Our target is a DUF930 domain-containing protein from Alphaproteobacteria: MNSRIWLVAVLLAAPAMAQARSIADQLRKLDPEERAHQVCVIKGIDTIRRDGKLPKADRIKTSITGRAEFTGGEVSTKGGAVRAKSHWYKLKFTCAVSEDQMKALSFKYEVGAEIPEDTWEDLGLWR

And here is our starting binder, a nanobody of 119 residues: ELQLVESGGGLVQAGGSLTVSCAASGDISRASSVGWSRQAPGKERELVAEINIIGLKSYADTVKGRFTISRDNAKNTLYLQMNSLKPEDTAMYYCAAEPGSYYSSRFHWGQGTQVTVSG

Predicted starting complex, target first:
């Protein structure tokens, strides 16, 4: 019996752990409010993709029409946007974060109408 | 005000490689995103590649697998490595930065560097 099979399994696990540690290191460099926004963006993209409404979602902006609020351990916005397949959609969300803002604990959202392309530049959106 | 200066453009044959660079006058490590856009004659400007404040990268479908964005925070410099270049990649390439954390009210754009792919 060759023992080479166990070596391959060990090697495949290491890159995922290294990437997770790199993201955590970058998050620690941010102030608490920015960190909260970033963990909510990460959680939001994953949640929206998995729910299947926008399976190609790849970017969230929290504050295109007004500043998203960070109050009481929550990031909330009625004026966000999500991009999927080079199109932007209105996004509302409430996202609870851990005390150290390193994790998003919950992400509740509503995807709205597509944002007209002729308004993207004024809103700071790009294809 | 953040100023961006692109360089490294030029003429290259199809199948070749080229690296373009963007020097920033300010600290790009705190920008909410930095990236590369391009505009060919008669076409709309399109996003090519982007790296956000936590280092996550994204690419336009037309360049995935061929182009690589990277950032050197110590040098305040953004790079785009372009491999397997095609005539369709001919464009003015612009560096861009979104400096705001919560609002995306303005992008900063450089003046561009021309990339021309012949053949």
């Amino acid at each position: 019996m060759n023992s080479r099979i166990w070596l391959v399994a060990v090697l495949l696990a290491a890159p995922a752990m290294a990437q997770a540690r790199s993201i955590a290191d970058q998050l620690r460099k941010l102030d608490p409010e920015e960190r909260a926004h970033q963990v909510c963006v990460i959680k939001g993209i994953d949640t929206i993709r998995r729910d299947g409404k926008l399976p190609k979602a790849d970017r969230i902006k929290t504050s295109i029409t007004g500043r998203a609020e960070f109050t009481g351990g929550e990031v909330s916005t009625k004026g966000g946007a999500v991009r999927a397949k080079s199109h932007w959609y209105k996004l509302k969300f409430t996202c609870a974060v851990s005390e150290d803002q390193m994790k998003a604990l919950s992400f509740k959202y509503e995807v709205g109408a597509e944002i007209p392309e002729d308004t993207w530049e004024d809103l700071g959106l790009w294809r | 005000e953040l100023q961006l200066v692109e360089s490294g453009g030029g003429l290259v044959q199809a199948g070749g490689s080229l690296t373009v660079s963007c020097a920033a006058s300010g600290d790009i490590s705190r920008a909410s995103s930095v990236g590369w856009s391009r505009q060919a004659p008669g076409k709309e400007r399109e996003l090519v590649a982007e790296i956000n404040i936590i280092g996550l990268k994204s690419y336009a479908d037309t360049v995935k697998g061929r182009f690589t964005i990277s950032r050197d925070n110590a040098k305040n410099t953004l790079y785009l490595q372009m491999n397997s270049l095609k005539p369709e990649d001919t464009a003015m390439y612009y560096c861009a930065a979104e400096p705001g954390s919560y609002y995306s009210s303005r992008f900063h754009w450089g003046q561009g560097t021309q990339v021309t792919v012949s053949g």

We number each chain sequentially, without an antibody scheme. On the target, the site includes a helical patch around Ile23, Leu27 and Ile42, the acidic Glu33 and Glu34, the basic Arg59, Lys61 and Arg67, and a terminal loop carrying Trp126. Every structure here is computed, and each effect on binding is judged from a prediction model's assessment of the interface, with nothing measured.

We begin with Y102E, in the binder's CDR3 loop, where Tyr102 rests against the target's Glu33, Glu34, His37 and Arg67. The predicted grip stays about as it was. Glu102 finds no steady partner, so the contacts don't explain why it is tolerated. We keep the starting design.

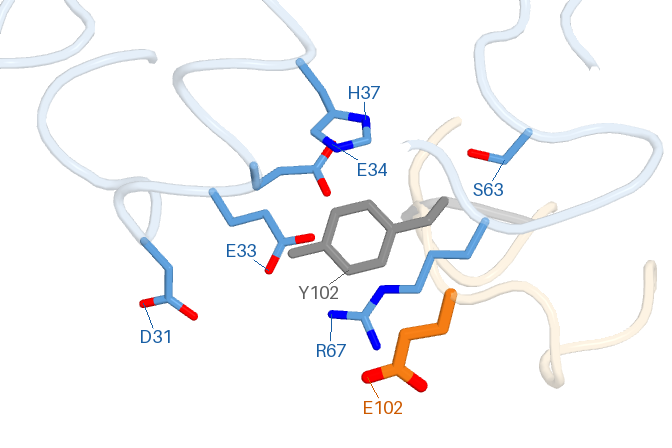
Y102E is shown near the target's Glu33, Glu34, His37 and Arg67, with the old side chain gray, the new one orange and target residues blue. Here and below, any dashes link polar atoms that lie close in one sampled model; some don't hold up in repeat predictions, and the text doesn't count them.

The next candidate is Y103S/F107L. Tyr103 lies against the target's Arg67, and Phe107 against its Gly124 and Trp126. The pair improves predicted binding, and we carry it forward. Leu107 keeps both partners, Ser103 only grazes the target, and the binder's Ser104 now meets the target's Ile64. Perhaps smaller side chains let the loop settle differently, though neither mutation can take the credit alone.

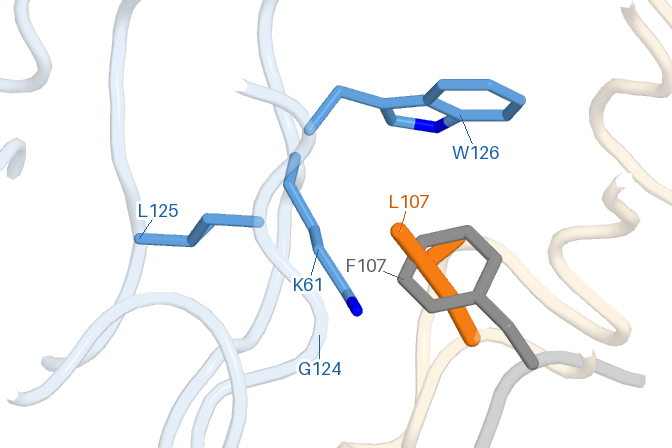
F107L is shown with the target's Gly124, Leu125 and Trp126.

Now take R30K/S101H. Arg30, in CDR1, has no steady contact, while Ser101 hydrogen-bonds to the target's Glu34 and Thr62. With this pair included, the binder is expected to track the best design so far closely. Lys30 is equally unengaged and His101 just brushes those partners, suggesting that the serine's bonds are dispensable here. We leave the pair behind.

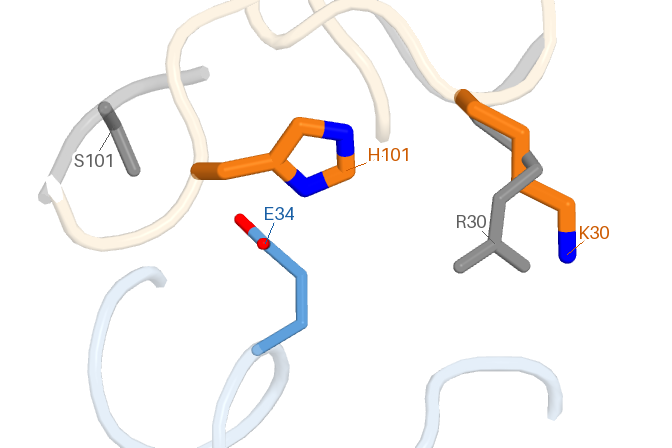
R30K/S101H is shown with the target's Glu34, the old binder overlaid on the new pose.

Y102Q/S103Q replaces the tyrosine lying across the target's Glu33, Glu34, His37 and Arg67, and the lightly engaged serine next door. In modelled binding, this candidate is on par with the best design so far, which stays. Gln102 touches the target's Glu33 and His37 and hydrogen-bonds to its Glu34, while Gln103 bonds to its Arg67. These polar contacts may make up for the missing ring.

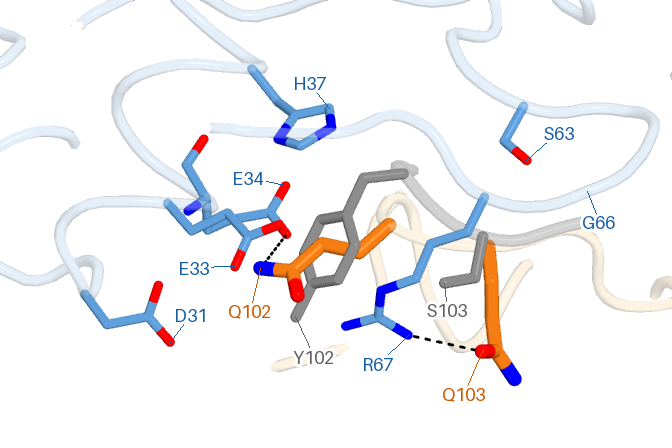
Y102Q/S103Q is shown among the target's Glu33, Glu34, His37 and Arg67.

Next the binder is altered by I53Y/Y102E, replacing that same tyrosine along with Ile53, which sits in CDR2 against the target's Leu30, Glu34 and Gln38. Its predicted grip is greatly loosened, and the model cannot place it reliably, so we have no new contacts to read. Since Y102E was tolerated earlier, we might suspect the bulky Tyr53, but that was a different background.

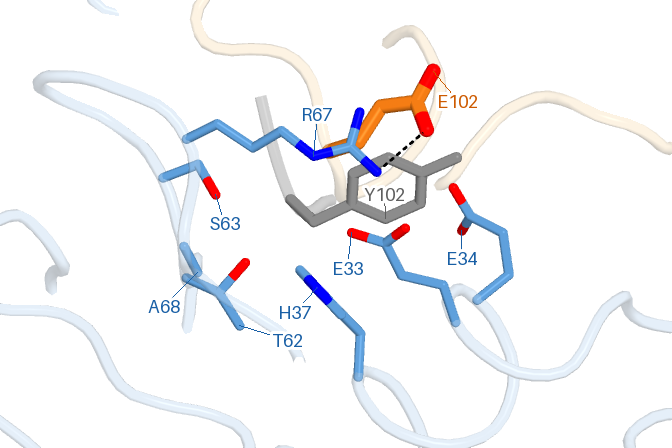
Y102E is shown near the target's Glu33, Glu34, His37 and Arg67.

E98A removes a CDR3 glutamate that forms a salt bridge with the target's Lys61. It has essentially no effect on computed binding and is not kept. Ala98 touches the target's Trp126 instead. A charged group pays to shed water at an interface, so this bridge may have been earning little.

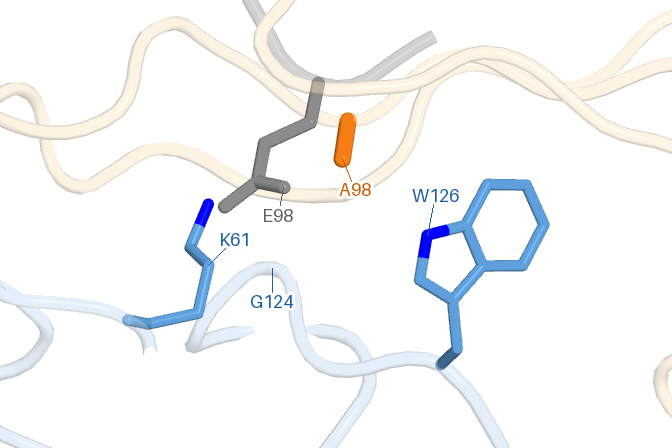
E98A is shown with the target's Lys61, Gly124 and Trp126.

Y102T/R106Y changes the tyrosine on the target's Glu33, Glu34, His37 and Arg67, and an arginine paired with its Asp122. With both included, the binder is predicted to underperform the best design so far. Thr102 reaches only the target's Glu33 and His37, and Tyr106 lies against its Asp122 and Leu123 without a salt bridge. Either the smaller footprint or the lost charge pair could be responsible.

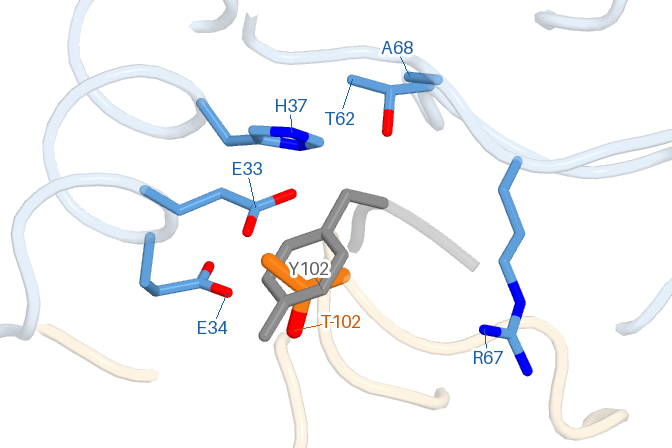
Y102T is shown beside the target's Glu33, Glu34, His37 and Arg67.

Consider S104G/L107F. Ser104 touches the target's Ile64 and Thr65 and shares a backbone hydrogen bond with its Gly66; Leu107 meets its Gly124 and Trp126. For predicted binding, this candidate is inferior to the best design so far. Phe107 adds the target's Leu125, but Gly104 has no lasting contact. Glycine's flexibility may unsettle the loop, although we cannot separate the two mutations.

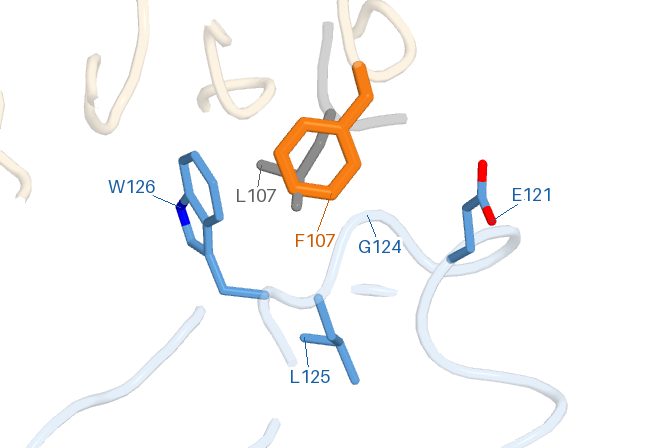
L107F is shown against the target's Gly124, Leu125 and Trp126.

With I54Q/S101Y, we alter an isoleucine nestled among the target's Gln26, Leu27, Gln38 and Ile42, and the serine bonded to its Glu34 and Thr62. The modelled grip is loosened drastically. No trustworthy pose emerges, so we can only guess that a polar amide suits that partly greasy patch poorly, or that Tyr101 is too large.

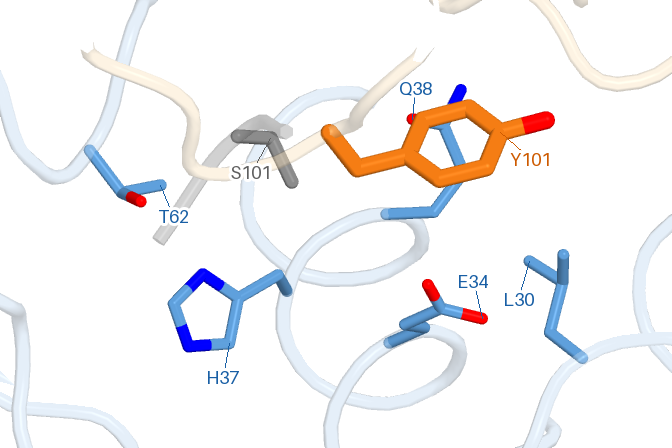
S101Y is shown near the target's Glu34, His37, Gln38 and Thr62.

E98I returns us to the glutamate paired with the target's Lys61. This mutation improves predicted binding and joins the best design so far. Ile98 presses against the target's Gly124 and Trp126, and the binder's Glu50 gains a hydrogen bond to that tryptophan, although its Glu44 loses a salt bridge with the target's Arg127. Since alanine only broke even, the gain probably comes from a larger hydrophobic side chain filling the space.

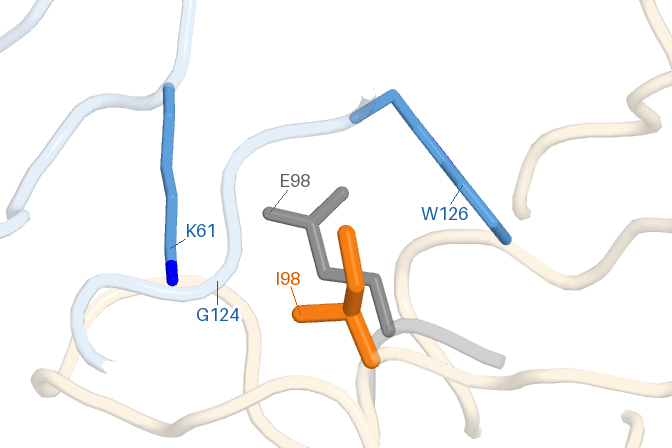
E98I is shown with the target's Lys61, Gly124 and Trp126.

Over in CDR1, we have S33L/G35M. Ser33 hydrogen-bonds to the target's Trp126, which Gly35 scarcely reaches. As long as this pair is included, the binder is expected to fall far short of the best design so far. Both new side chains touch the tryptophan, but the hydrogen bond is gone and the binder's Ala96 loses contact with it. The added bulk probably displaces the target's terminal loop.

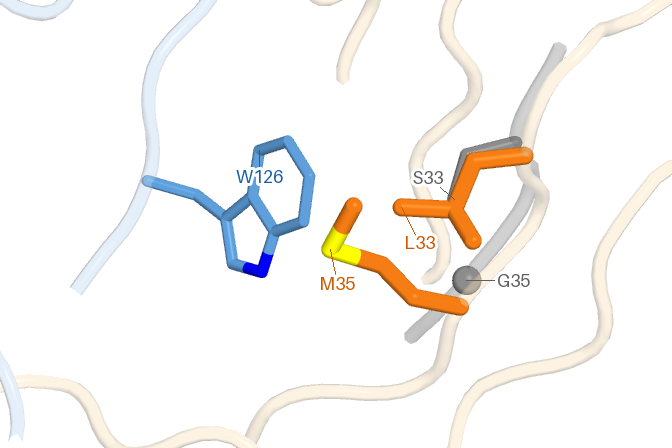
S33L/G35M is shown around the target's Trp126.

S103Y/L107F restores two starting residues. At this point Ser103 hydrogen-bonds to the target's Arg67, and Leu107 contacts its Glu121, Gly124 and Trp126. In predicted binding, the candidate is superior to the best design so far, and replaces it. Tyr103 lies along the target's Arg67, and Phe107 adds its Leu125. Notice that the opposite swap was favored earlier. Ile98 may have changed what fits nearby, but the contacts don't settle this.

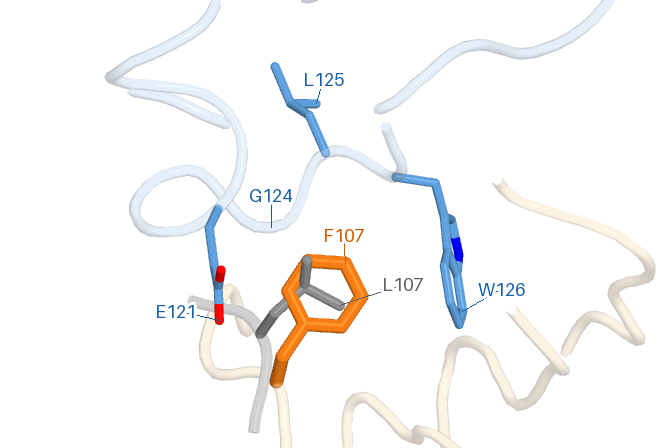
L107F is shown with the target's Glu121, Gly124, Leu125 and Trp126.

Now the binder is altered by E50Y, in CDR2, where Glu50 forms a salt bridge with the target's Arg59 and a hydrogen bond with its Trp126. The computed grip is thereby much looser. Tyr50 still touches both and hydrogen-bonds to the arginine, but the charge pairing and the bond to the tryptophan are lost. A compact carboxylate seems better able to serve both partners.

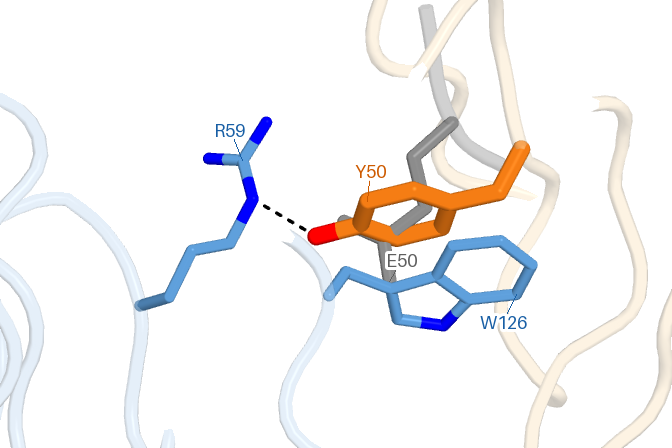
E50Y is shown with the target's Arg59 and Trp126.

Y103S/S104Y moves a tyrosine one place along CDR3. Beforehand, Tyr103 leans on the target's Arg67, and the backbone of Ser104 bonds to its Lys61. The move weakens predicted binding. Tyr104 covers the target's Ile64, Thr65 and Gly66, but Ser103 only skims its Ser63, and the binder's Tyr102 loses hydrogen bonds to its partners Glu33 and Lys61. The new packing apparently fails to repay those losses.

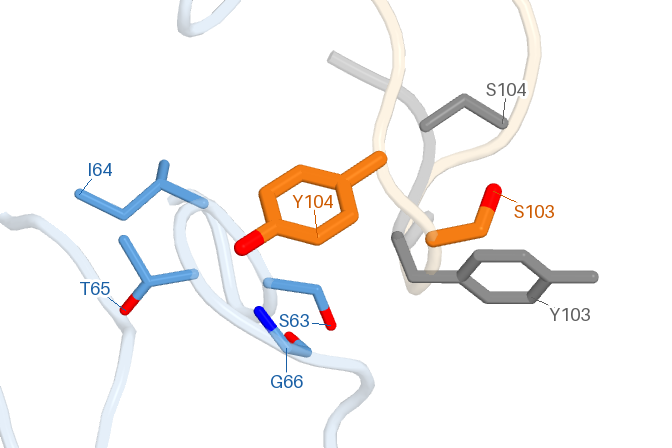
Y103S/S104Y is shown along the target's Ser63 to Gly66, the old binder overlaid on the new pose.

S33F/L56T replaces the serine bonded to the target's Trp126 and a CDR2 leucine resting on its Ile23 and Ile42. Carrying both, the binder is predicted to trail the best design so far by a wide margin. Phe33 touches the tryptophan without a hydrogen bond, the binder's Ala96 again loses that contact, and Thr56 holds nothing steadily. Crowding and lost hydrophobic packing may both contribute.

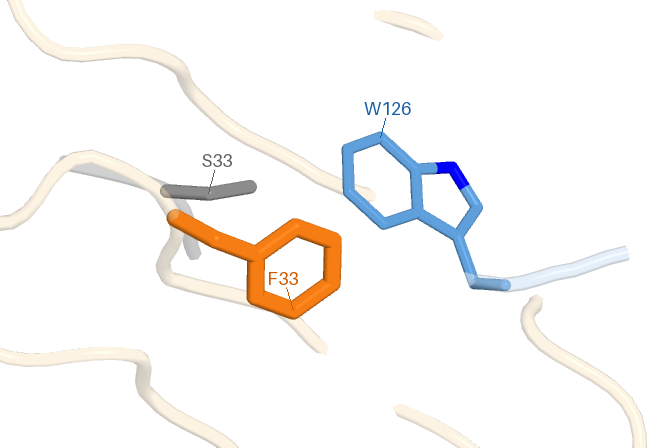
S33F is shown beside the target's Trp126.

F107Y adds a hydroxyl to the ring that sits against the target's Glu121, Gly124, Leu125 and Trp126. In modelled binding, this makes the candidate far inferior to the best design so far. Tyr107 hydrogen-bonds to the tryptophan and stays against it, but gives up the other partners. Since leucine and phenylalanine have both served here, the position seems to prefer a wholly nonpolar side chain.

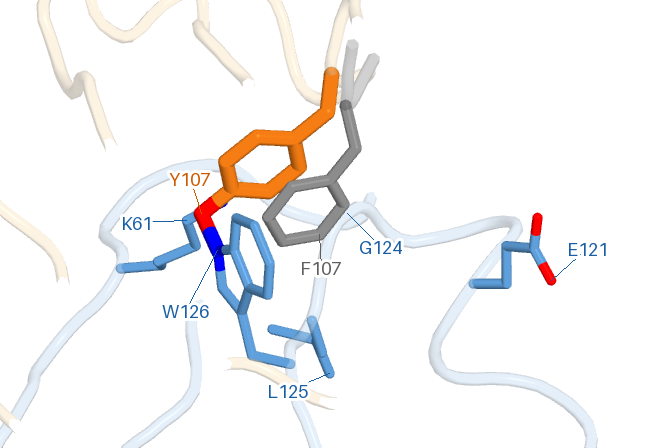
F107Y is shown among the target's Glu121, Gly124, Leu125 and Trp126.

S105F alters a CDR3 serine that hydrogen-bonds to the backbone of the target's Leu123 and Gly124. The predicted grip remains much as it was, and we keep the serine. Phe105 loses the bond to that leucine but still lies against it, and preserves the backbone-to-backbone bond with the glycine, which may be why the side chain matters little.

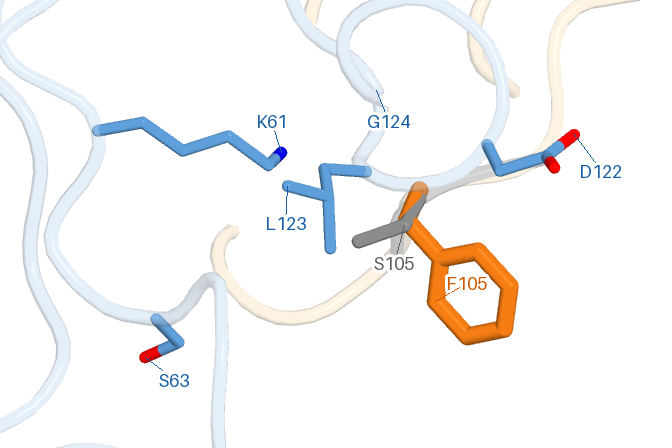
S105F is shown near the target's Asp122, Leu123 and Gly124.

Y102D replaces a ring that now hydrogen-bonds to the target's Glu33 and Arg67 while covering its Glu34 and His37. The mutation weakens computed binding. Asp102 bonds only to the target's Thr62, and the binder's Ser101 and Ser105 lose hydrogen bonds too. Repulsion from the acidic patch is plausible, but glutamate was tolerated in the starting design, so aspartate's shorter reach or the changed background may matter.

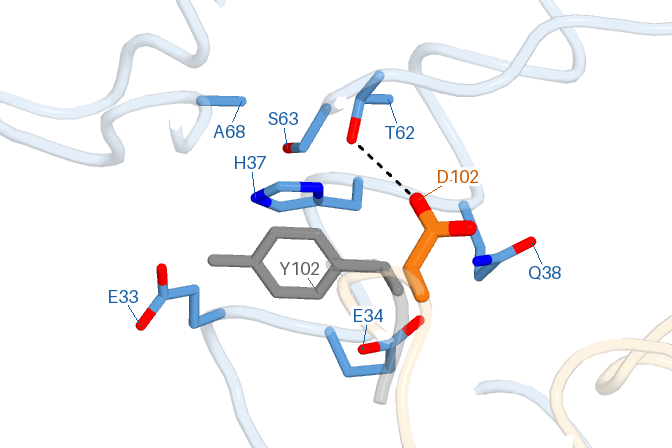
Y102D is shown with the target's Glu33, Glu34, His37 and Thr62.

The best design overall is therefore the one that received S103Y/L107F: ELQLVESGGGLVQAGGSLTVSCAASGDISRASSVGWSRQAPGKERELVAEINIIGLKSYADTVKGRFTISRDNAKNTLYLQMNSLKPEDTAMYYCAAIPGSYYSSRFHWGQGTQVTVSG

Because positions 103 and 107 have come full circle, it differs from the start only by E98I. Its interface is confidently modelled, and it is predicted to bind far better than the start.

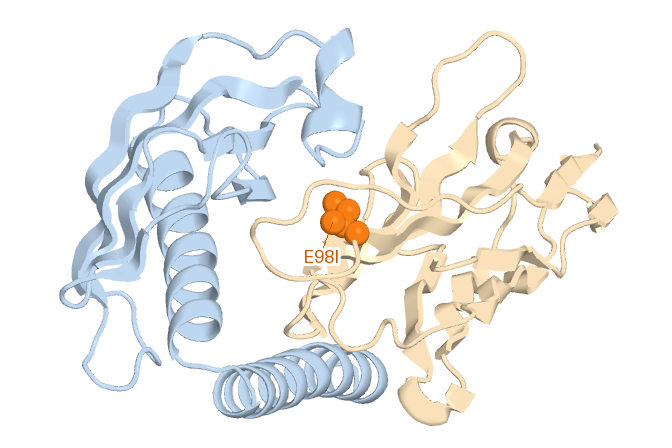
The final complex is shown with the target pale blue, the binder pale orange and the E98I side chain as orange spheres.

So what does this target want? The predictions favor a snug, largely nonpolar setting for its Gly124 and Trp126. On the binder, that means isoleucine at 98 and phenylalanine at 107, the latter tested together with Tyr103, supported by Leu47, Ala96 and Trp109. They also favor Glu50, linking the target's Arg59 and Trp126, and small residues at binder positions 33 and 35.

Against the target's helical patch, they favor keeping the binder's hydrophobic Ile53, Ile54 and Leu56, though each was changed only alongside another mutation. Binder positions 101, 102 and 105 tolerate some substitutions, with tyrosine still the safest choice at 102. The predictions argue against tyrosine at 50 or 107 and aspartate at 102 and, on the evidence of paired mutations, against replacing Ser104, making the hydrophobic CDR2 residues polar, or crowding the target's tryptophan from CDR1.